A binder for this site on a Planctomycetota inositol monophosphatase has to cover exposed aromatic and aliphatic side chains on neighbouring helices while accommodating the charged and polar groups around them. The starting design is a 63-residue minibinder with two helices. All structures and binding outcomes here are computed, and none is measured.

Target sequence: MQDELIRSLARKAPAVLRWAGSIARELRKHNVAIEGKSSGSVQTDALTLADLTVQDLVINALRDLDPLFLECRVEAEETTGDLDRFATSSEWVLSLDPIDGTRAFRDKTNNGYAVMLHLRNRETVVYSLIYLPEEGREGTWVEVRDGHVRCGADHWGMSATEAIKEITPVDPTMRPDSPNIYLIGFQKRDVQRAEEVTGLGLKGFAPDEMPGSIYPLLSTGEFGGSLIHSPNVYDYPVSLQIVRALGGESIWVHNQQPVNFSETWMDDRADMLRLPGIIATSTNRETLHRLAELAKDWNPNRYDGD

Starting binder: MLEELVEFLSKLARAAFKKIIKELDEKDEGGREKQEKLVKEIIEEAMKFAEEKEEEKKKKKKK

In silico complex, binder last:
Amino acid sequence: MQDELIRSLARKAPAVLRWAGSIARELRKHNVAIEGKSSGSVQTDALTLADLTVQDLVINALRDLDPLFLECRVEAEETTGDLDRFATSSEWVLSLDPIDGTRAFRDKTNNGYAVMLHLRNRETVVYSLIYLPEEGREGTWVEVRDGHVRCGADHWGMSATEAIKEITPVDPTMRPDSPNIYLIGFQKRDVQRAEEVTGLGLKGFAPDEMPGSIYPLLSTGEFGGSLIHSPNVYDYPVSLQIVRALGGESIWVHNQQPVNFSETWMDDRADMLRLPGIIATSTNRETLHRLAELAKDWNPNRYDGD
Amino acid sequence: MLEELVEFLSKLARAAFKKIIKELDEKDEGGREKQEKLVKEIIEEAMKFAEEKEEEKKKKKKK
Repeated sequence: MQDELIRSLARKAPAVLRWAGSIARELRKHNVAIEGKSSGSVQTDALTLADLTVQDLVINALRDLDPLFLECRVEAEETTGDLDRFATSSEWVLSLDPIDGTRAFRDKTNNGYAVMLHLRNRETVVYSLIYLPEEGREGTWVEVRDGHVRCGADHWGMSATEAIKEITPVDPTMRPDSPNIYLIGFQKRDVQRAEEVTGLGLKGFAPDEMPGSIYPLLSTGEFGGSLIHSPNVYDYPVSLQIVRALGGESIWVHNQQPVNFSETWMDDRADMLRLPGIIATSTNRETLHRLAELAKDWNPNRYDGD
Repeated sequence: MLEELVEFLSKLARAAFKKIIKELDEKDEGGREKQEKLVKEIIEEAMKFAEEKEEEKKKKKKK
């Protein structure tokens, strides 16, 4: 069952994400004024339209492309798409982040936004696919499959699946061992926590300091890990799969146990499903332990004592 | 009217995608330029739809 799901996703999902990414890319160019007063800037309206439309496209494509996908539960950040067609009980979850990197998309500070899809079970992530439509000249893929991380340029002269196959998997022995660590989820303390990581002799990056999406940066070795408070289930699990494929790990700080997906909570403030607690992730196990030791006494609650 | 715009845009994008998927199964050609042109046309139609809805709303307020 699981291997059939992975094979079908790897064959069929790339075309979906490439198409959805093209819609998002074009929407990003437009000023969209929706019904009188918008709640934010015009760029915010374009983001909302992109999120809802991309999710509708991806969910409905998955519904139609293979009956095996209907055997999965779906966790999606938005509400559009024919979500009721998918299983209500299953060990397999398809998880969708229709636009990851919303600040980058909205503010146009860089091109580090992505359409993200992954398949997981209760223990671990088993397939990840990320398309960054404006990273590089023709876009950028990240795929994690069968213990291999592929991160590289798209080529529109071939099918999306063929373009991914042409990417040489990351060689963990040749990948740089970077001291750069991404930090998010500490509310107003993100910069302070990043400075504490820098104080270890690493280099901490708060969200506004990031040069792009963490997923290609982590894959290529430009970043070595992350320290995230209560990460959401739509994007973070891809980091877990990347680092495990590259010889590292993702652990809960407070008990130093490997992360699994047996427990989530609904964050009503952000309208997101989250994992509990502070999570350290790194391809370097020494760095992982240093991050966990640093954060061991940090507030275990996301919103208390911001 | 955000919901109506999402539904309209999504319908156009899904119809175009079904064509692309069929071609992918049989033969993949075209490339980024062709796909970008199609996406641009779809988005332009969605923006016209949005303008039309704004005009209808203004006429109703005037009554």

Each step makes one or more swaps in the parent, the best binder so far.

Step 1. With R14->I/F17->W/D28->F, the binder is expected to bind less tightly. On helix 1, position 14 trades its salt bridge to target D56 for contact with L57, and the larger ring at 17 adds target L57 and A61. The new loop phenylalanine grazes target W156, while the binder's ends lose contact with target I34 and E35. No single swap can be blamed, and the parent stays.

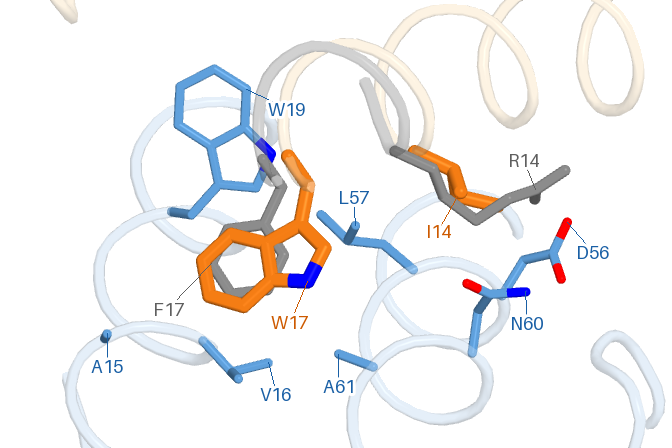
F17->W and R14->I near target W19, D56, L57 and N60, with old side chains gray, new ones orange and target residues blue. Dashes in these pictures mark polar contacts in a single prediction; the discussion ignores those that don't recur across predictions.

Step 2. Evaluated with F17->D, the binder is predicted to bind far more weakly than the parent. Phenylalanine lies against target A15, V16 and W19, whereas aspartate hardly reaches W19. The swap probably uncovers a hydrophobic patch and puts a poorly solvated charge beside it. It is discarded.

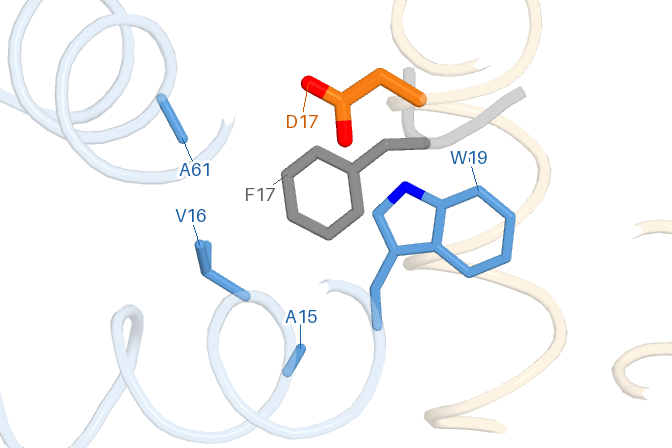
F17->D beside target A15, V16, W19 and A61.

Step 3. Predicted affinity after E36->D is essentially unchanged. Both acids form a salt bridge from helix 2 to target R25, so the pairing appears to tolerate a shorter side chain. Swaps that only match the parent are not carried forward.

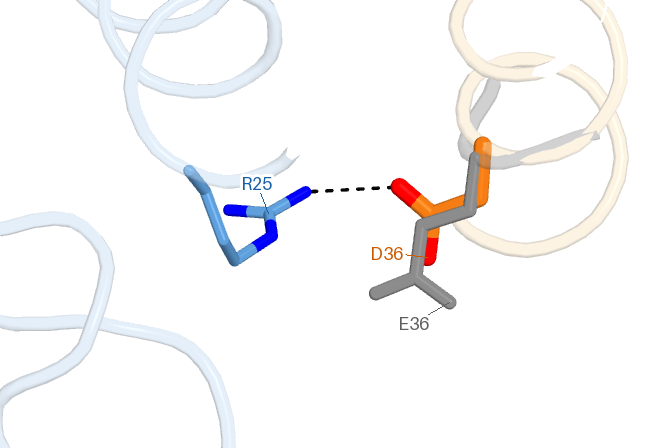
E36->D beside target R25.

Step 4. Once I43->F is made, the binder is expected to grip the target more loosely than the parent does. Either side chain on helix 2 meets target E26, L27 and H30, but contacts from binder M1, L2 and K40 disappear. The bulkier ring may shift how the helices sit, and isoleucine stays.

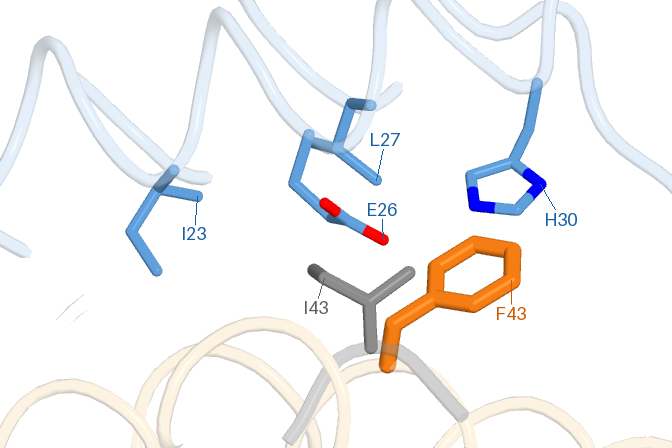
I43->F with target I23, E26, L27 and H30.

Step 5. Modelling E54->A suggests roughly unchanged binding. The glutamate, late in helix 2, only brushes target E35, and alanine has no lasting contact, so there seems little to lose.

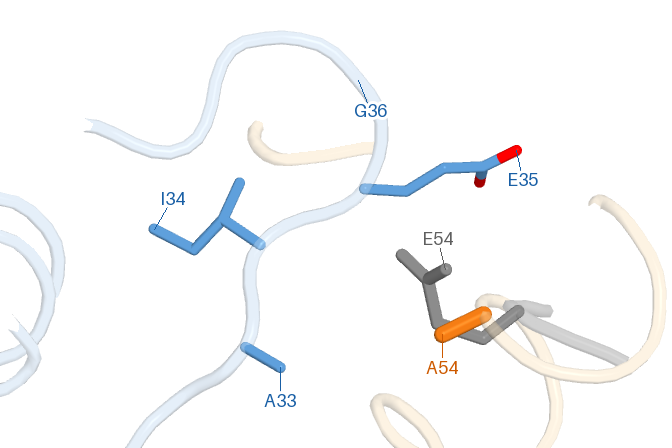
E54->A near target I34 and E35.

Step 6. Carrying Q35->V, the binder forms a predicted interaction that about matches the parent's. Valine gives up a hydrogen bond from helix 2 to target S22 but still rests against W19 and W156. Nonpolar contact with these tryptophans may be sufficient here.

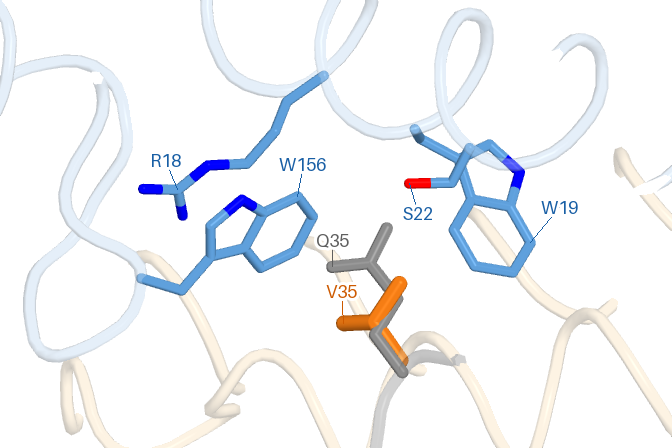
Q35->V among target R18, W19, S22 and W156.

Step 7. With R14->D, the binder is expected to bind about as tightly. The salt bridge to target D56 and the contact with N60 vanish, and the new acid lies near target D64, a like charge. The contacts do not explain this tolerance, which suggests that the lost bridge alone does not account for step 1.

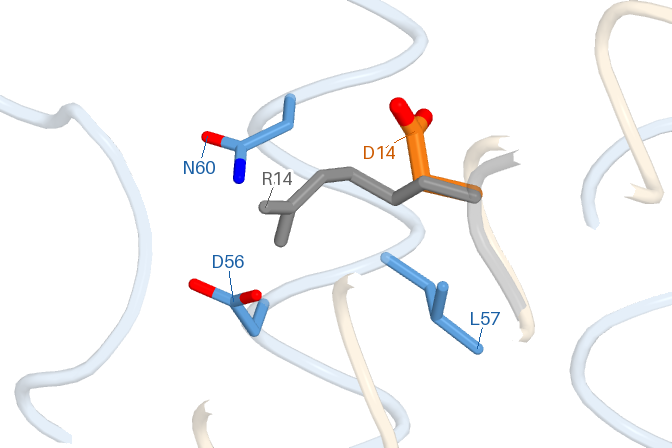
R14->D near target D56, L57 and N60.

Step 8. Evaluated with R32->F, the binder is predicted to bind about as strongly as the parent. This helix 2 position keeps its contact with target E138 and W156. It loses a hydrogen bond to the backbone of target R137 but also removes a positive charge from beside target R25, and the two effects may cancel.

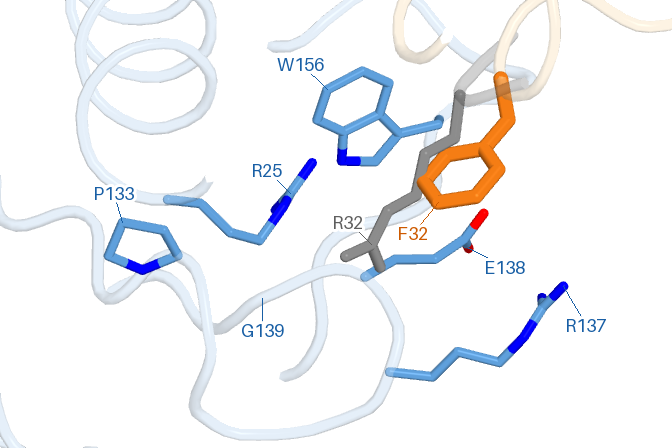
R32->F with target R25, R137, E138 and W156.

Step 9. Predicted affinity after L24->E is improved. Leucine on helix 1 has no stable target contact, while glutamate just reaches target S159. Binder R32 also gains a salt bridge to target E138 and is no longer close to target R25. A polar residue may suit this edge better, although the benefit could be indirect. This design becomes the parent.

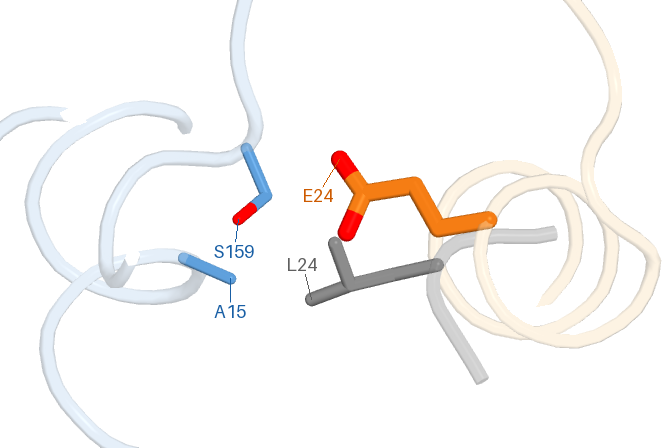
L24->E near target A15 and S159.

Step 10. Once V6->F/S10->A/A16->G is made, the binder is expected to grip the target more tightly than the parent does. All three swaps lie on helix 1. Where valine meets only target L52, phenylalanine spans L52, T53, D56 and T80. Position 10 loses its hydrogen bond to target D56, and position 16 keeps only a faint contact with target W19. The ring's wider coverage is a plausible cause, but no swap is isolated. All three pass into the new parent.

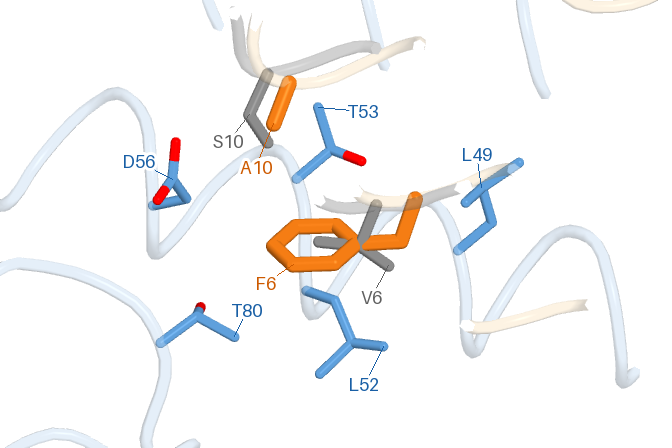
V6->F and S10->A with target L52, T53, D56 and T80.

Step 11. Modelling A15->K in the binder suggests about the same binding. Neither side chain at this helix 1 position engages the target, which probably leaves room for the added length and charge.

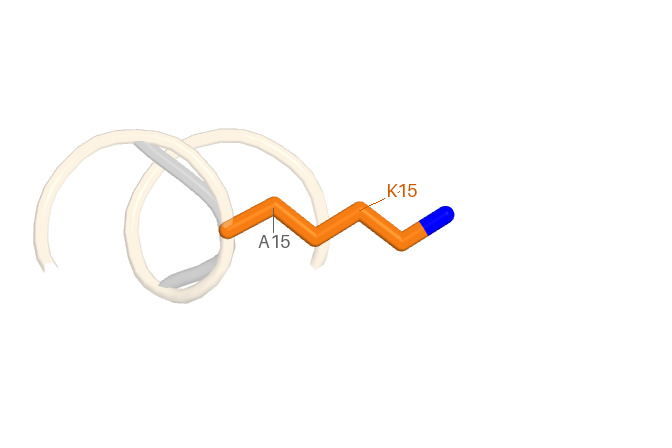
Binder swap A15->K, with no target residue near enough to draw.

Step 12. Carrying K40->R, the binder forms a predicted interaction comparable to the parent's. Arginine on helix 2 lies against target E26, which lysine only skims. The charge is the same, and the closer contact brings no evident benefit.

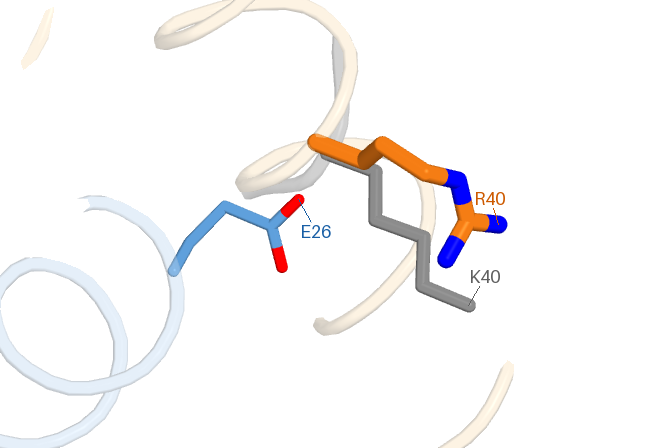
K40->R beside target E26.

Step 13. With G31->L, the binder is expected to bind about as tightly. Glycine in the connecting loop has no persistent partner, and leucine makes glancing contact with target R18, W156 and M158. It probably buries too little surface to matter.

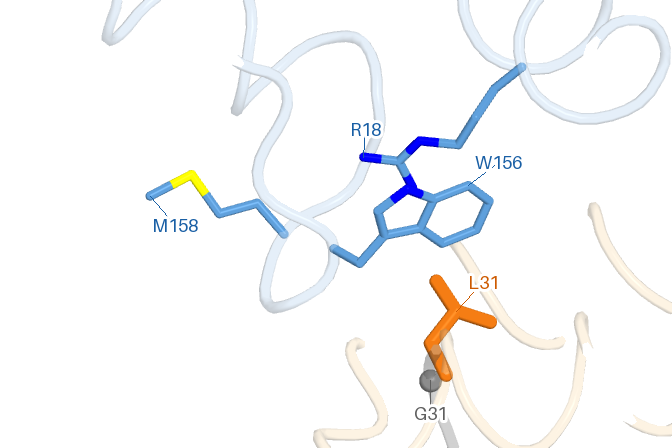
G31->L near target R18, W156 and M158.

Step 14. Evaluated with L9->F, the binder is predicted to bind about as strongly as the parent. The ring on helix 1 keeps leucine's contacts with target L27, L49 and T53 and adds I23. However, binder A13 loses target I23, and binder L2 and L5 lose target L49, so packing seems merely redistributed.

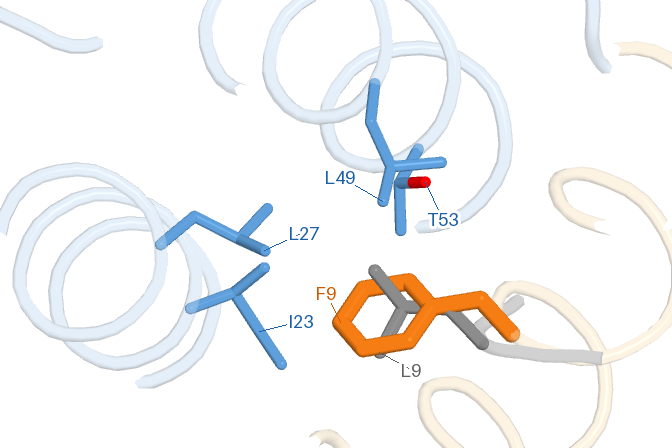
L9->F among target I23, L27, L49 and T53.

Step 15. Predicted affinity after L2->F/L9->Y/G16->A is greatly reduced. Along helix 1, position 2 adds target L52, position 9 adds target I23, and position 16 regains fuller contact with target W19. Binder L5 and A13 lose packing, and binder R32 loses its salt bridge. Since phenylalanine is tolerated at 9, burial of the tyrosine hydroxyl among mostly nonpolar residues is a possible cause, though it is not tested alone. The parent is retained.

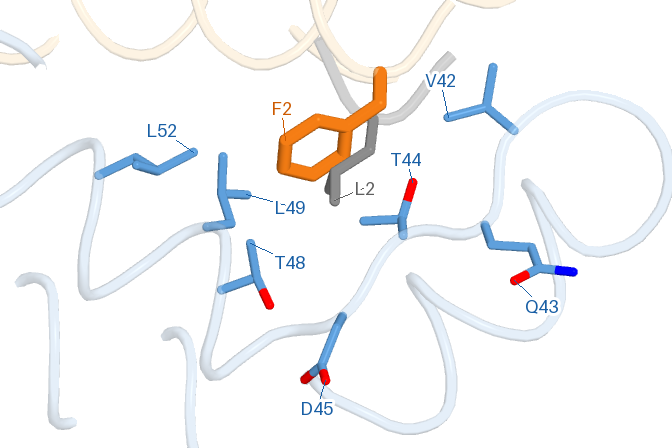
L2->F near target D45, T48, L49 and L52.

Step 16. Once K27->V/L38->M/E44->K is made, the binder is expected to grip the target about as tightly as the parent does. Loop position 27 and helix 2 position 44 stay clear of the target. Methionine at 38 leans on target W19 as leucine does, apparently an equivalent hydrophobic contact.

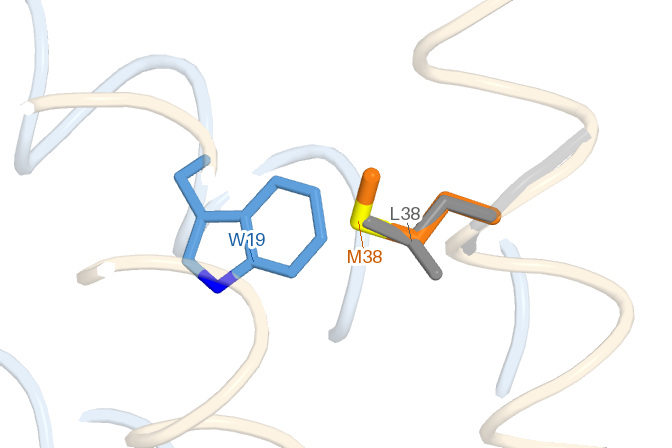
L38->M beside target W19.

Step 17. Modelling L2->F alone suggests essentially unchanged binding. The ring keeps target T48 and L49 and adds I34 and L52, without evident gain. This points to the other swaps, or to their combination with this one, as the source of the loss in step 15.

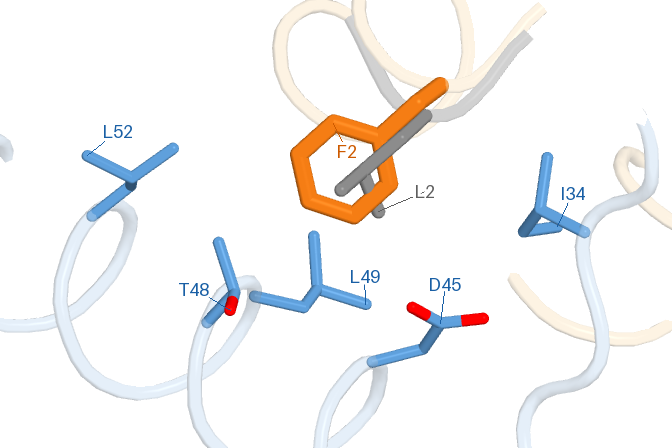
L2->F with target I34, T48, L49 and L52.

The best design is that of step 10, which carries V6->F/S10->A/A16->G/L24->E. Its interface is modelled with confidence, and it is predicted to bind better than the start.

Final binder: MLEELFEFLAKLARAGFKKIIKEEDEKDEGGREKQEKLVKEIIEEAMKFAEEKEEEKKKKKKK

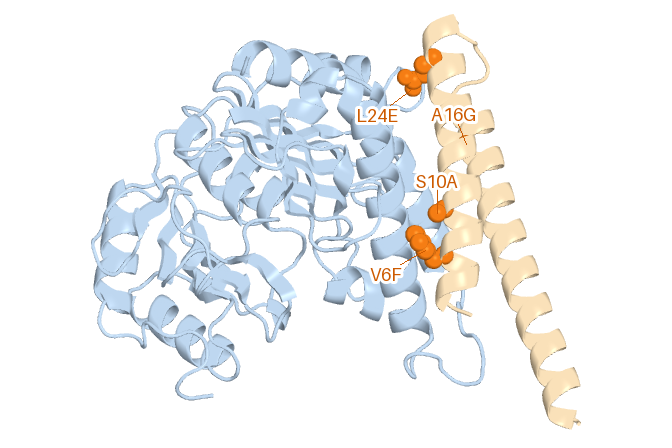
The final complex, with the target pale blue, the binder pale orange and the side chains that differ from the start as orange spheres.

The predictions favor a continuous hydrophobic face across both binder helices. Binder F17 covers target A15, V16 and W19, and binder A13, I20, L38, V39 and I42 surround the same tryptophan. Position 9 suits leucine or phenylalanine against target L27, L49 and T53, while position 43 prefers isoleucine to phenylalanine beside target E26, L27 and H30. The favored additions are glutamate at 24, near target S159, and phenylalanine at 6, over target L52 and T53, together with small residues at 10 and 16.

The polar contacts of binder positions 14, 32 and 35 appear individually replaceable, and extra contact at 2, 31 or 40 brings no predicted gain. The clearest single swap to avoid is aspartate at 17, followed by phenylalanine at 43. The combinations containing tyrosine at 9 or tryptophan at 17 are also disfavored, though neither residue is shown to be responsible on its own.